Designing a minibinder against a bacterial pleckstrin homology domain

A tryptophan sits in a loop at one edge of this binding site, beside a strand that mixes hydrophobic side chains with a glutamate. Helical surface makes up much of the rest. The target is a bacterial pleckstrin homology domain-containing protein from Ammoniphilus sp. CFH 90114, and the binder is a 72-residue minibinder. All structures and binding outcomes here come from computation, and none has been measured.

Target sequence: MSLQISLHIQERLEKGKSAQLMQMEASSFFHYLEREMSCTDKVYISKKRMFFYCDQVRYDYKLNGNYIVREVDSKGWIEVCLYVKEFDISPTPGGIKIKLIMQRGTTKWQAQTILAYSL

Starting binder: NSEFQLPGRLYAFREQVRFLLAEGELDEARALLEHQKRKLDHPNNGPRYIRVARRFIEEAERAIREAEEAAQ

In silico complex, binder last:
Amino acid sequence: MSLQISLHIQERLEKGKSAQLMQMEASSFFHYLEREMSCTDKVYISKKRMFFYCDQVRYDYKLNGNYIVREVDSKGWIEVCLYVKEFDISPTPGGIKIKLIMQRGTTKWQAQTILAYSL
Amino acid sequence: NSEFQLPGRLYAFREQVRFLLAEGELDEARALLEHQKRKLDHPNNGPRYIRVARRFIEEAERAIREAEEAAQ
């Protein structure tokens, strides 16, 4: 096998690894947010940021550099999703749509979901 | 235990360590663990999150050490 073929195979394996790590981040984040939104019926949206209230407690999610951070009543700094380039949030009937553009090294990944209010 | 919020990306962290170890990527698993350890000490994190995060970190460190020893 030539060196060029070996390098190409190694590059494809690294891309697959990076995509899997990013998919795990996105899946975990979407599940995390879905559970936390279960007690609200309104999400406030601004650029790279969303927040909502549950029992008078404010939950913020915002893009900070290349990761999404969660705060509760402006306290805490919990990473909830790494490798994020874009955090796009838009309203939908009965919920929100979230689109993530992600990147790890030279590998890009896109994920999106629609999260419905439970109330 | 019922006092814990959903633990942020700690479930993703655990899955990622397991994946990297299964792929034989010991250095990347160690780097991910060290990233998580650095974030533990953020001044805005409360004691409940720190307690949960420490358990995930200790479990991952044990798994990584075992894989490193097996590779010797």
């Amino acid at each position: 096998m030539s060196l060029q073929i070996s390098l190409h195979i190694q590059e494809r394996l690294e891309k697959g690894k990076s995509a899997q790590l990013m998919q795990m981040e996105a899946s975990s984040f979407f599940h995390y947010l879905e559970r936390e939104m279960s007690c609200t019926d309104k999400v406030y949206i601004s650029k790279k940021r969303m927040f909502f209230y549950c029992d008078q407690v404010r939950y913020d999610y915002k893009l900070n550099g290349n990761y999404i951070v969660r705060e509760v009543d402006s306290k805490g700094w919990i990473e909830v999703c790494l490798y994020v380039k874009e955090f796009d949030i838009s309203p939908t009937p009965g919920g929100i749509k979230i689109k993530l553009i992600m990147q790890r090294g030279t590998t890009k990944w896109q994920a999106q979901t629609i999260l419905a209010y439970s109330l | 235990n019922s006092e814990f919020q959903l633990p942020g990306r700690l479930y993703a962290f655990r899955e990622q360590v397991r994946f990297l170890l299964a792929e034989g990527e010991l250095d990347e698993a160690r780097a991910l663990l060290e990233h998580q350890k650095r974030k533990l000490d953020h001044p805005n994190n409360g004691p409940r999150y720190i307690r949960v995060a420490r358990r995930f970190i200790e479990e991952a460190e044990r798994a990584i050490r075992e894989a490193e020893e097996a590779a010797q």

Each candidate adds mutations to the working design, the best binder so far, and is compared with it. Mutated positions always belong to the binder.

The first candidate combines Leu6→Met, Glu15→Leu, Leu20→Val and Tyr49→Glu, for a large predicted loss. In the working design, loop residue Leu6 lies against target Tyr32 and Arg35, Leu20 in helix 1 meets target Lys17 and Leu21, and Tyr49 in helix 3 covers target Ile78. Glu15 only grazes the target. Putting a charge beside an isoleucine could be costly, but the variant has no reliable pose to check.

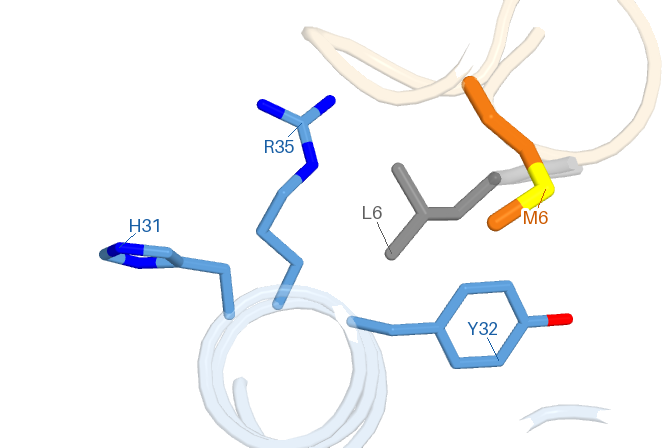
Leu6→Met laid onto the earlier pose near target His31, Tyr32 and Arg35, with the old side chain gray, the new one orange and the target's residues blue. These views use one predicted model apiece and draw its polar contacts as dashes; the text goes by what most predictions agree on, which may be fewer bonds.

Arg9→Thr with Glu25→Ile is expected to be a much weaker binder. Arg9, in the loop before helix 1, forms a salt bridge with target Glu25, lies along target Glu79, Val80 and Leu82, and hydrogen-bonds backbone to backbone with that Glu79. The binder's own Glu25, also in a loop, pairs with target Lys17. Neither replacement can form a salt bridge, which may be why no dependable pose emerges.

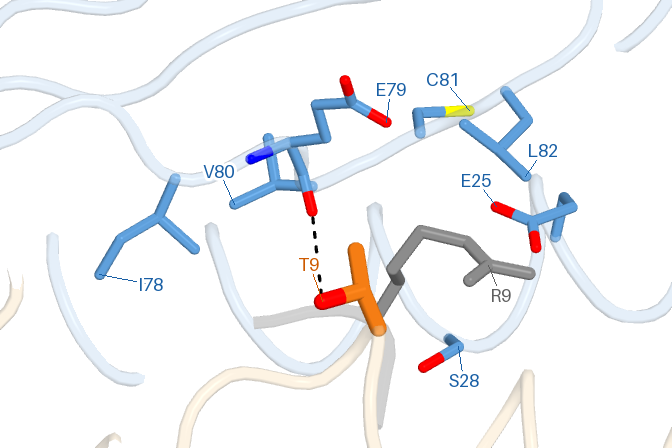
Arg9→Thr beside target Glu25, Glu79, Val80 and Leu82.

Next come Arg9→Met and Ala12→Asn, computed to be strongly unfavorable. Methionine keeps much of arginine's reach but lacks the charge that complements target Glu25. Asparagine adds polar bulk in helix 1, where alanine just brushes target Met24 and Ser28. The binder's placement is uncertain, and either change could be responsible.

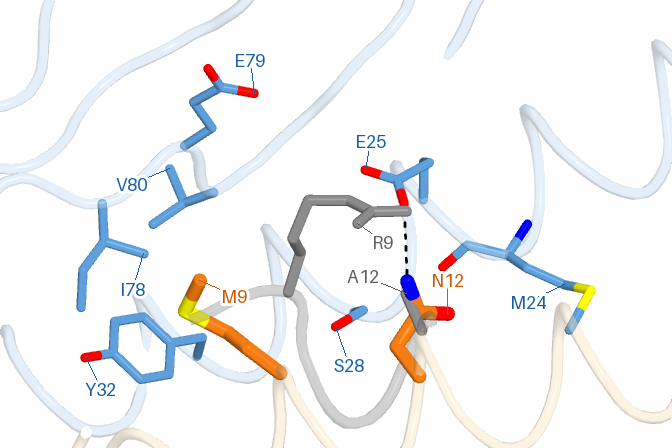
Arg9→Met and Ala12→Asn near target Met24, Glu25, Ser28 and Val80.

Together, Arg9→Pro, Phe19→Arg, Asp27→Glu and Lys39→Ile are predicted to weaken binding sharply. Besides removing Arg9, this puts a charge in helix 1 where Phe19 rests on target Lys17, Gln20, Leu21 and Met24. In helix 2 it removes the salt bridge from Lys39 to target Glu79, while Asp27 has no stable contact to lose. No convincing pose results.

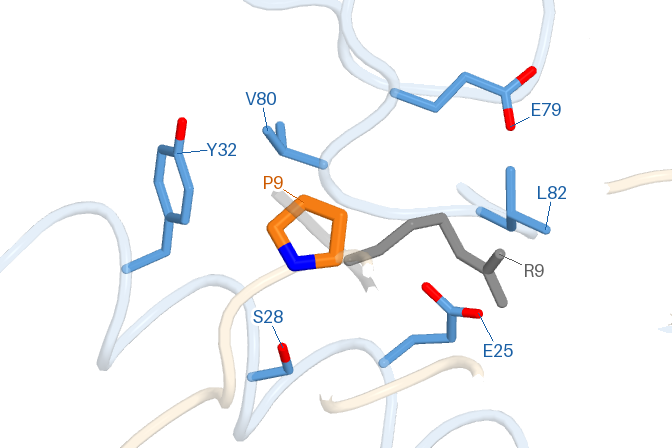
Arg9→Pro laid onto the earlier pose near target Glu25, Glu79, Val80 and Leu82.

Glu28→Lys and Tyr49→Leu bring a large predicted loss. Glu28 in helix 2 sits near the like charge of target Glu14 but forms salt bridges with target Lys17 and Arg104, so reversing it plausibly creates more repulsion than it relieves. Leucine also offers target Ile78 less surface than tyrosine does. Without a trustworthy pose, both explanations remain inferences.

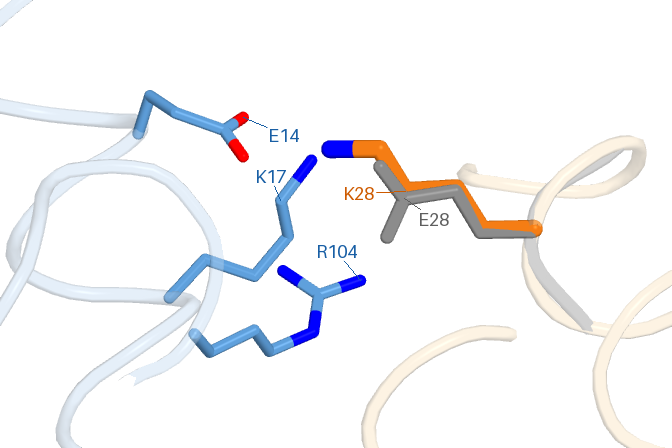
Glu28→Lys laid onto the earlier pose among target Glu14, Lys17 and Arg104.

The candidate with Leu6→Pro and Gln16→Thr is expected to bind far more weakly. Gln16 reaches from helix 1 to hydrogen-bond with target Glu25 and the backbone of target Leu21, while touching target Met24. Threonine is probably too short for that job, and proline constrains the loop where Leu6 makes a backbone hydrogen bond to target Tyr32. The new pose is unresolved.

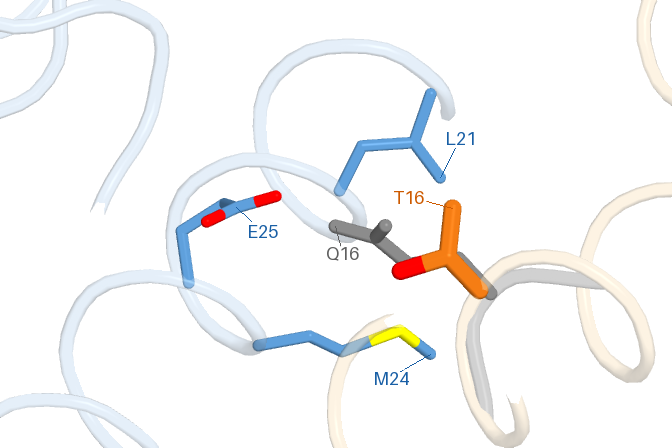
Gln16→Thr laid onto the earlier pose beside target Leu21, Met24 and Glu25.

Gln5→Phe with Ile50→Ala is predicted to strengthen binding. Neither new residue has a steady target contact, in the opening loop or in helix 3, but the loop resettles. Binder Phe4 now meets target Arg35, Pro7 meets target Tyr32, and Leu6 reaches target Arg70. Leu6 gives up its contact with Arg35 and its hydrogen bond to Tyr32, and Leu20 leaves target Lys17. The effect looks indirect, and the contacts do not show which mutation causes it. Both carry forward into the working design.

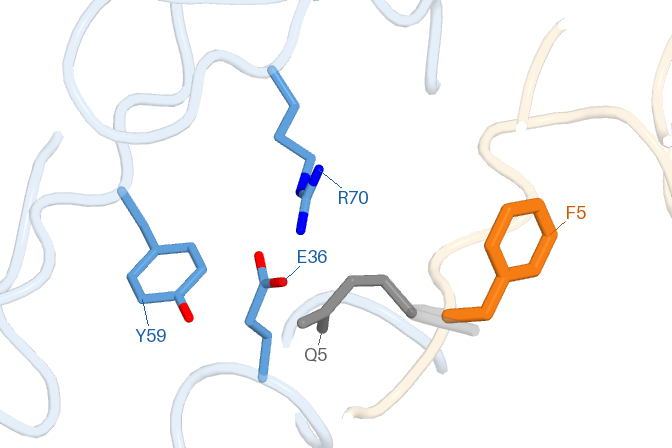
Gln5→Phe near target Glu36, Tyr59 and Arg70.

Leu6→Val, Pro7→Ala, Glu15→Tyr and His35→Lys are computed to be highly unfavorable as a set. The first two trim loop side chains that touch target Tyr32, the third adds a ring near target Met24, and the last replaces a helix 2 hydrogen bond partner of target Glu79. Lysine could in principle pair with that glutamate, but there is no reliable pose to show it.

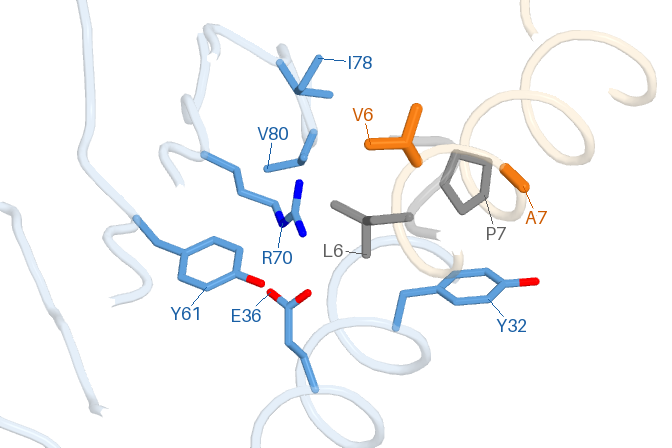
Leu6→Val and Pro7→Ala near target Tyr32, Arg70, Ile78 and Val80.

A steep predicted loss follows from Phe19→Ile, Leu20→Tyr, Glu25→Gln and His35→Ile. The first two reshape the hydrophobic face that meets target Leu21. Glutamine cannot keep the salt bridge to target Lys17, and isoleucine cannot keep histidine's hydrogen bond to target Glu79. With the pose uncertain, these costs cannot be separated.

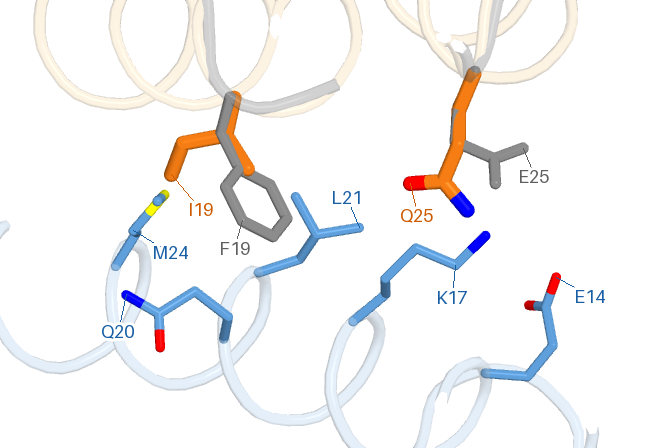
Phe19→Ile and Glu25→Gln laid onto the earlier pose near target Lys17, Gln20, Leu21 and Met24.

Arg9→Pro and Lys39→Ile, now as a pair, are predicted to weaken binding greatly. Pro9 settles against target Tyr32, Ile78 and Val80, and Ile39 against target Tyr67 and Glu79. However, the salt bridges to target Glu25 and Glu79 disappear, as does position 9's backbone bond to Glu79. The opening loop rearranges, and Phe19 loses target Met24. The new packing apparently cannot repay what is lost.

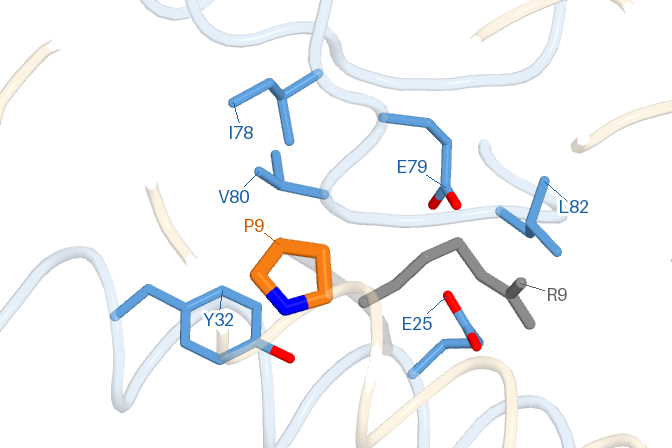
Arg9→Pro among target Glu25, Tyr32, Ile78, Glu79 and Val80.

With Pro7→Gln, Tyr11→Phe, Ala12→Lys and Leu20→Phe, the design is expected to be a far weaker binder. Pro7's ring lies on target Tyr32, which Tyr11 in helix 1 only skims. Lysine and phenylalanine add bulk facing the target's helix around Met24 and Leu21, so crowding is possible, though no dependable pose confirms it.

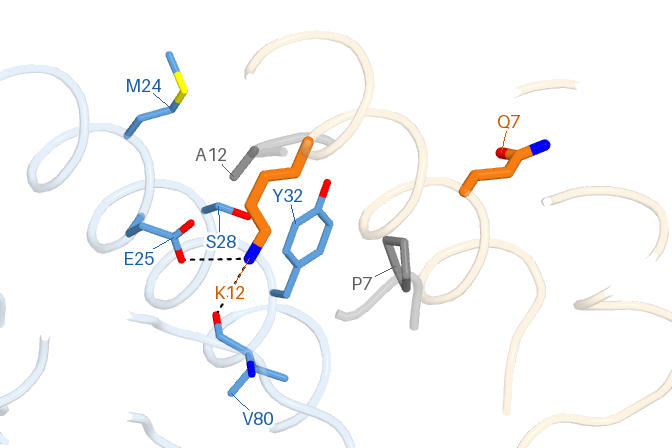
Ala12→Lys and Pro7→Gln near target Met24, Glu25, Ser28 and Tyr32.

Asn1→Asp with Gln16→Thr gives a large predicted loss, again without a settled pose. The terminal Asn1 hardly meets target Asp55, although aspartate would bring a like charge there. Since Gln16→Thr now appears with a different partner and the same outcome, losing glutamine's hydrogen bonds to target Leu21 and Glu25 seems the likelier cause.

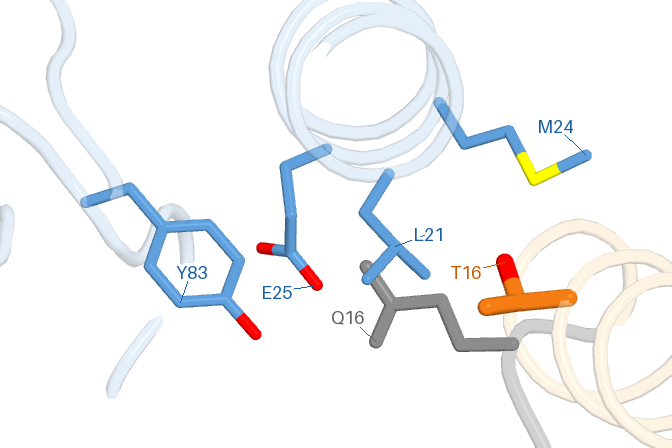
Gln16→Thr beside target Leu21, Met24 and Glu25.

Tyr11→Asp, Lys39→Arg, His42→Asp and Asn44→Arg together yield a predicted gain. Asp11 touches and hydrogen-bonds to target Tyr32, which the tyrosine only skimmed. Arg39 keeps the salt bridge to target Glu79 and adds a hydrogen bond to the backbone of target Trp77. In the loop after helix 2, Asp42 largely lets go of that tryptophan, while Arg44 takes up contact with it and preserves the backbone bond to target Gly76. Arginine's flat, hydrogen-bonding tip suits such surroundings, but no single mutation can be credited. All four join the working design.

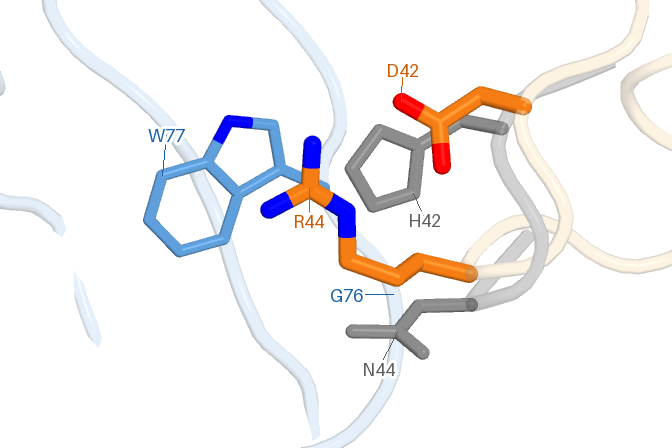
Asn44→Arg and His42→Asp beside target Gly76 and Trp77.

Phe4→Trp, Arg9→Val, His35→Leu and Asp42→Tyr are computed to be very unfavorable. The pose shifts: Trp4 loses phenylalanine's packing on target Tyr32 and Arg35, Val9 retains only target Val80, and Leu35 drops the hydrogen bond to target Glu79. Tyr42 gains contact with target Trp77 and a bond to Glu79, and the opening loop finds new contacts, but these seem not to compensate.

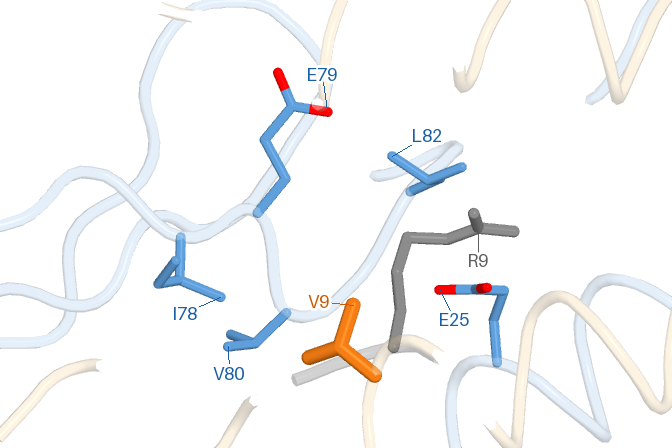
Arg9→Val near target Glu25, Glu79, Val80 and Leu82.

Arg39→Leu with Arg44→Asp is predicted to weaken binding substantially. The binder shifts, leaving Leu39 against target Tyr83 and Asp44 without a steady partner. Both arginines' links to target Gly76, Trp77 and Glu79 are gone, and binder Phe19 slips off target Leu21. This suggests that the two positions help seat the whole binder.

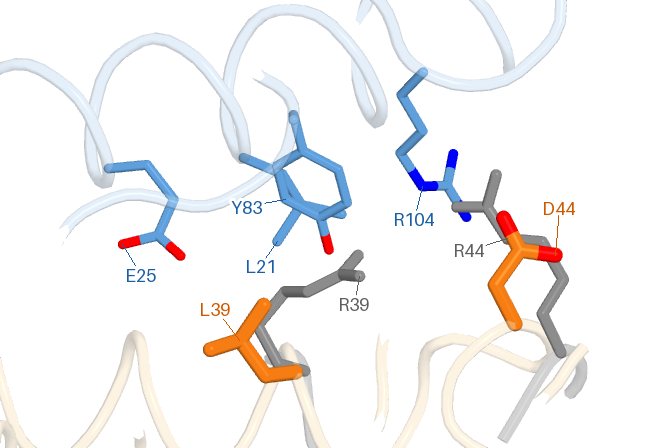
Arg39→Leu and Arg44→Asp, with the old binder laid onto the new pose, shown with target Leu21, Glu25, Tyr83 and Arg104.

The combination of Arg9→Gly, Ala12→Gly, Phe19→Leu and Arg44→Leu is expected to bind much more weakly. Glycines remove side chains that touch target Glu25 and may loosen the backbone. Leucines replace the ring over target Leu21 and Met24 and the arginine against target Trp77. No credible pose remains to apportion the loss.

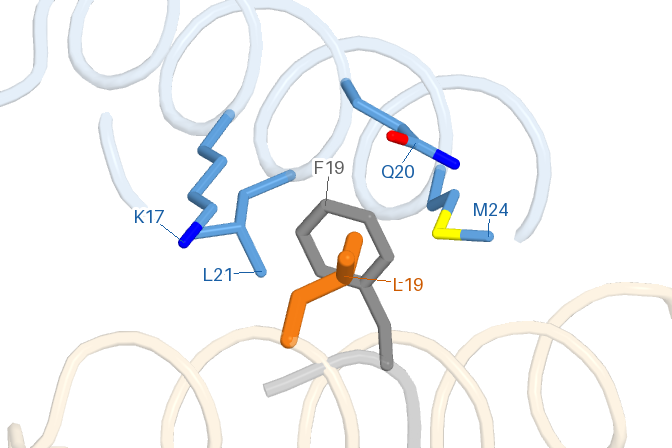
Phe19→Leu facing target Lys17, Gln20, Leu21 and Met24.

Arg39→Tyr and Tyr49→Phe produce a large predicted loss. Phe49 still covers target Ile78. Tyr39 touches target Ile78 and Glu79 and bonds to the latter's backbone, but it lacks arginine's salt bridge and its bond to target Trp77. The missing charge is the more probable explanation, though the lost hydroxyl at position 49 is not tested alone.

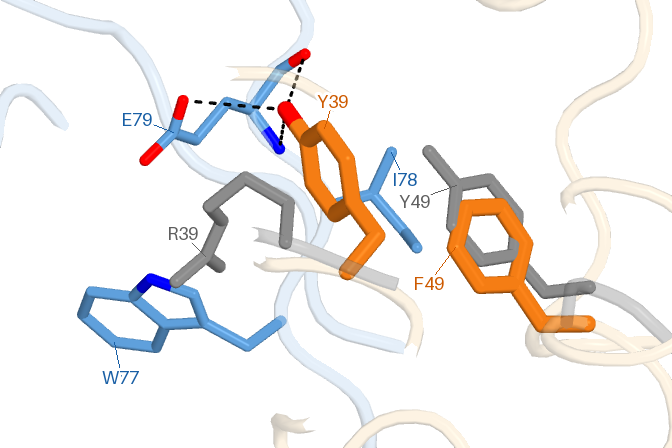
Arg39→Tyr and Tyr49→Phe beside target Trp77, Ile78 and Glu79.

The best design overall carries Gln5→Phe, Tyr11→Asp, Lys39→Arg, His42→Asp, Asn44→Arg and Ile50→Ala. It is expected to be a far stronger binder than the start, with a confidently modelled interface.

Final binder: NSEFFLPGRLDAFREQVRFLLAEGELDEARALLEHQKRRLDDPRNGPRYARVARRFIEEAERAIREAEEAAQ

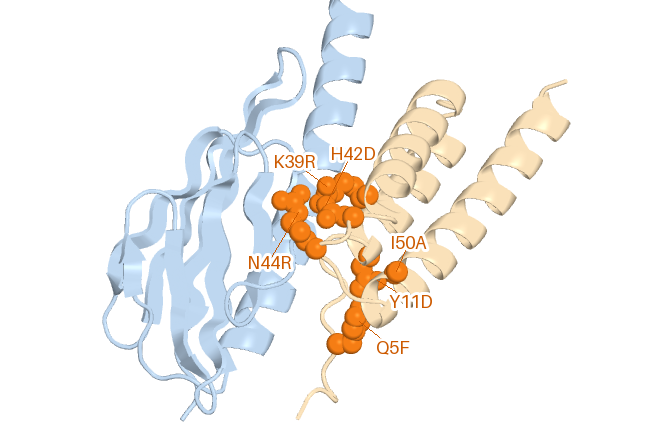
The final complex, with the target pale blue, the binder pale orange and side chains that differ from the start as orange spheres.

For this target, the predictions favor complementary charges around well-fitted hydrophobic contacts. On the binder, that means arginine at 9 for target Glu25, a positive side chain at 39 for target Glu79, and glutamates at 25 and 28 for target Lys17 and Arg104. Hydrogen bonds come from binder Gln16 to target Leu21 and Glu25, Asp11 to target Tyr32, and His35 to target Glu79, while binder Arg44 and Asn45 hold the target's Gly76–Trp77 loop.

The favored packing puts binder Phe4, Leu6 and Pro7 around target Tyr32, binder Phe19 and Leu20 over target Leu21, and an aromatic ring at 49 on target Ile78, with a small alanine at 12. The predictions argue against neutral residues at 9 or 39, shortening Gln16, reversing the charge at 28 and replacing Phe19. Because every candidate changes several positions at once, these preferences are firmest where the same pattern recurs, as at 9, 16 and 39.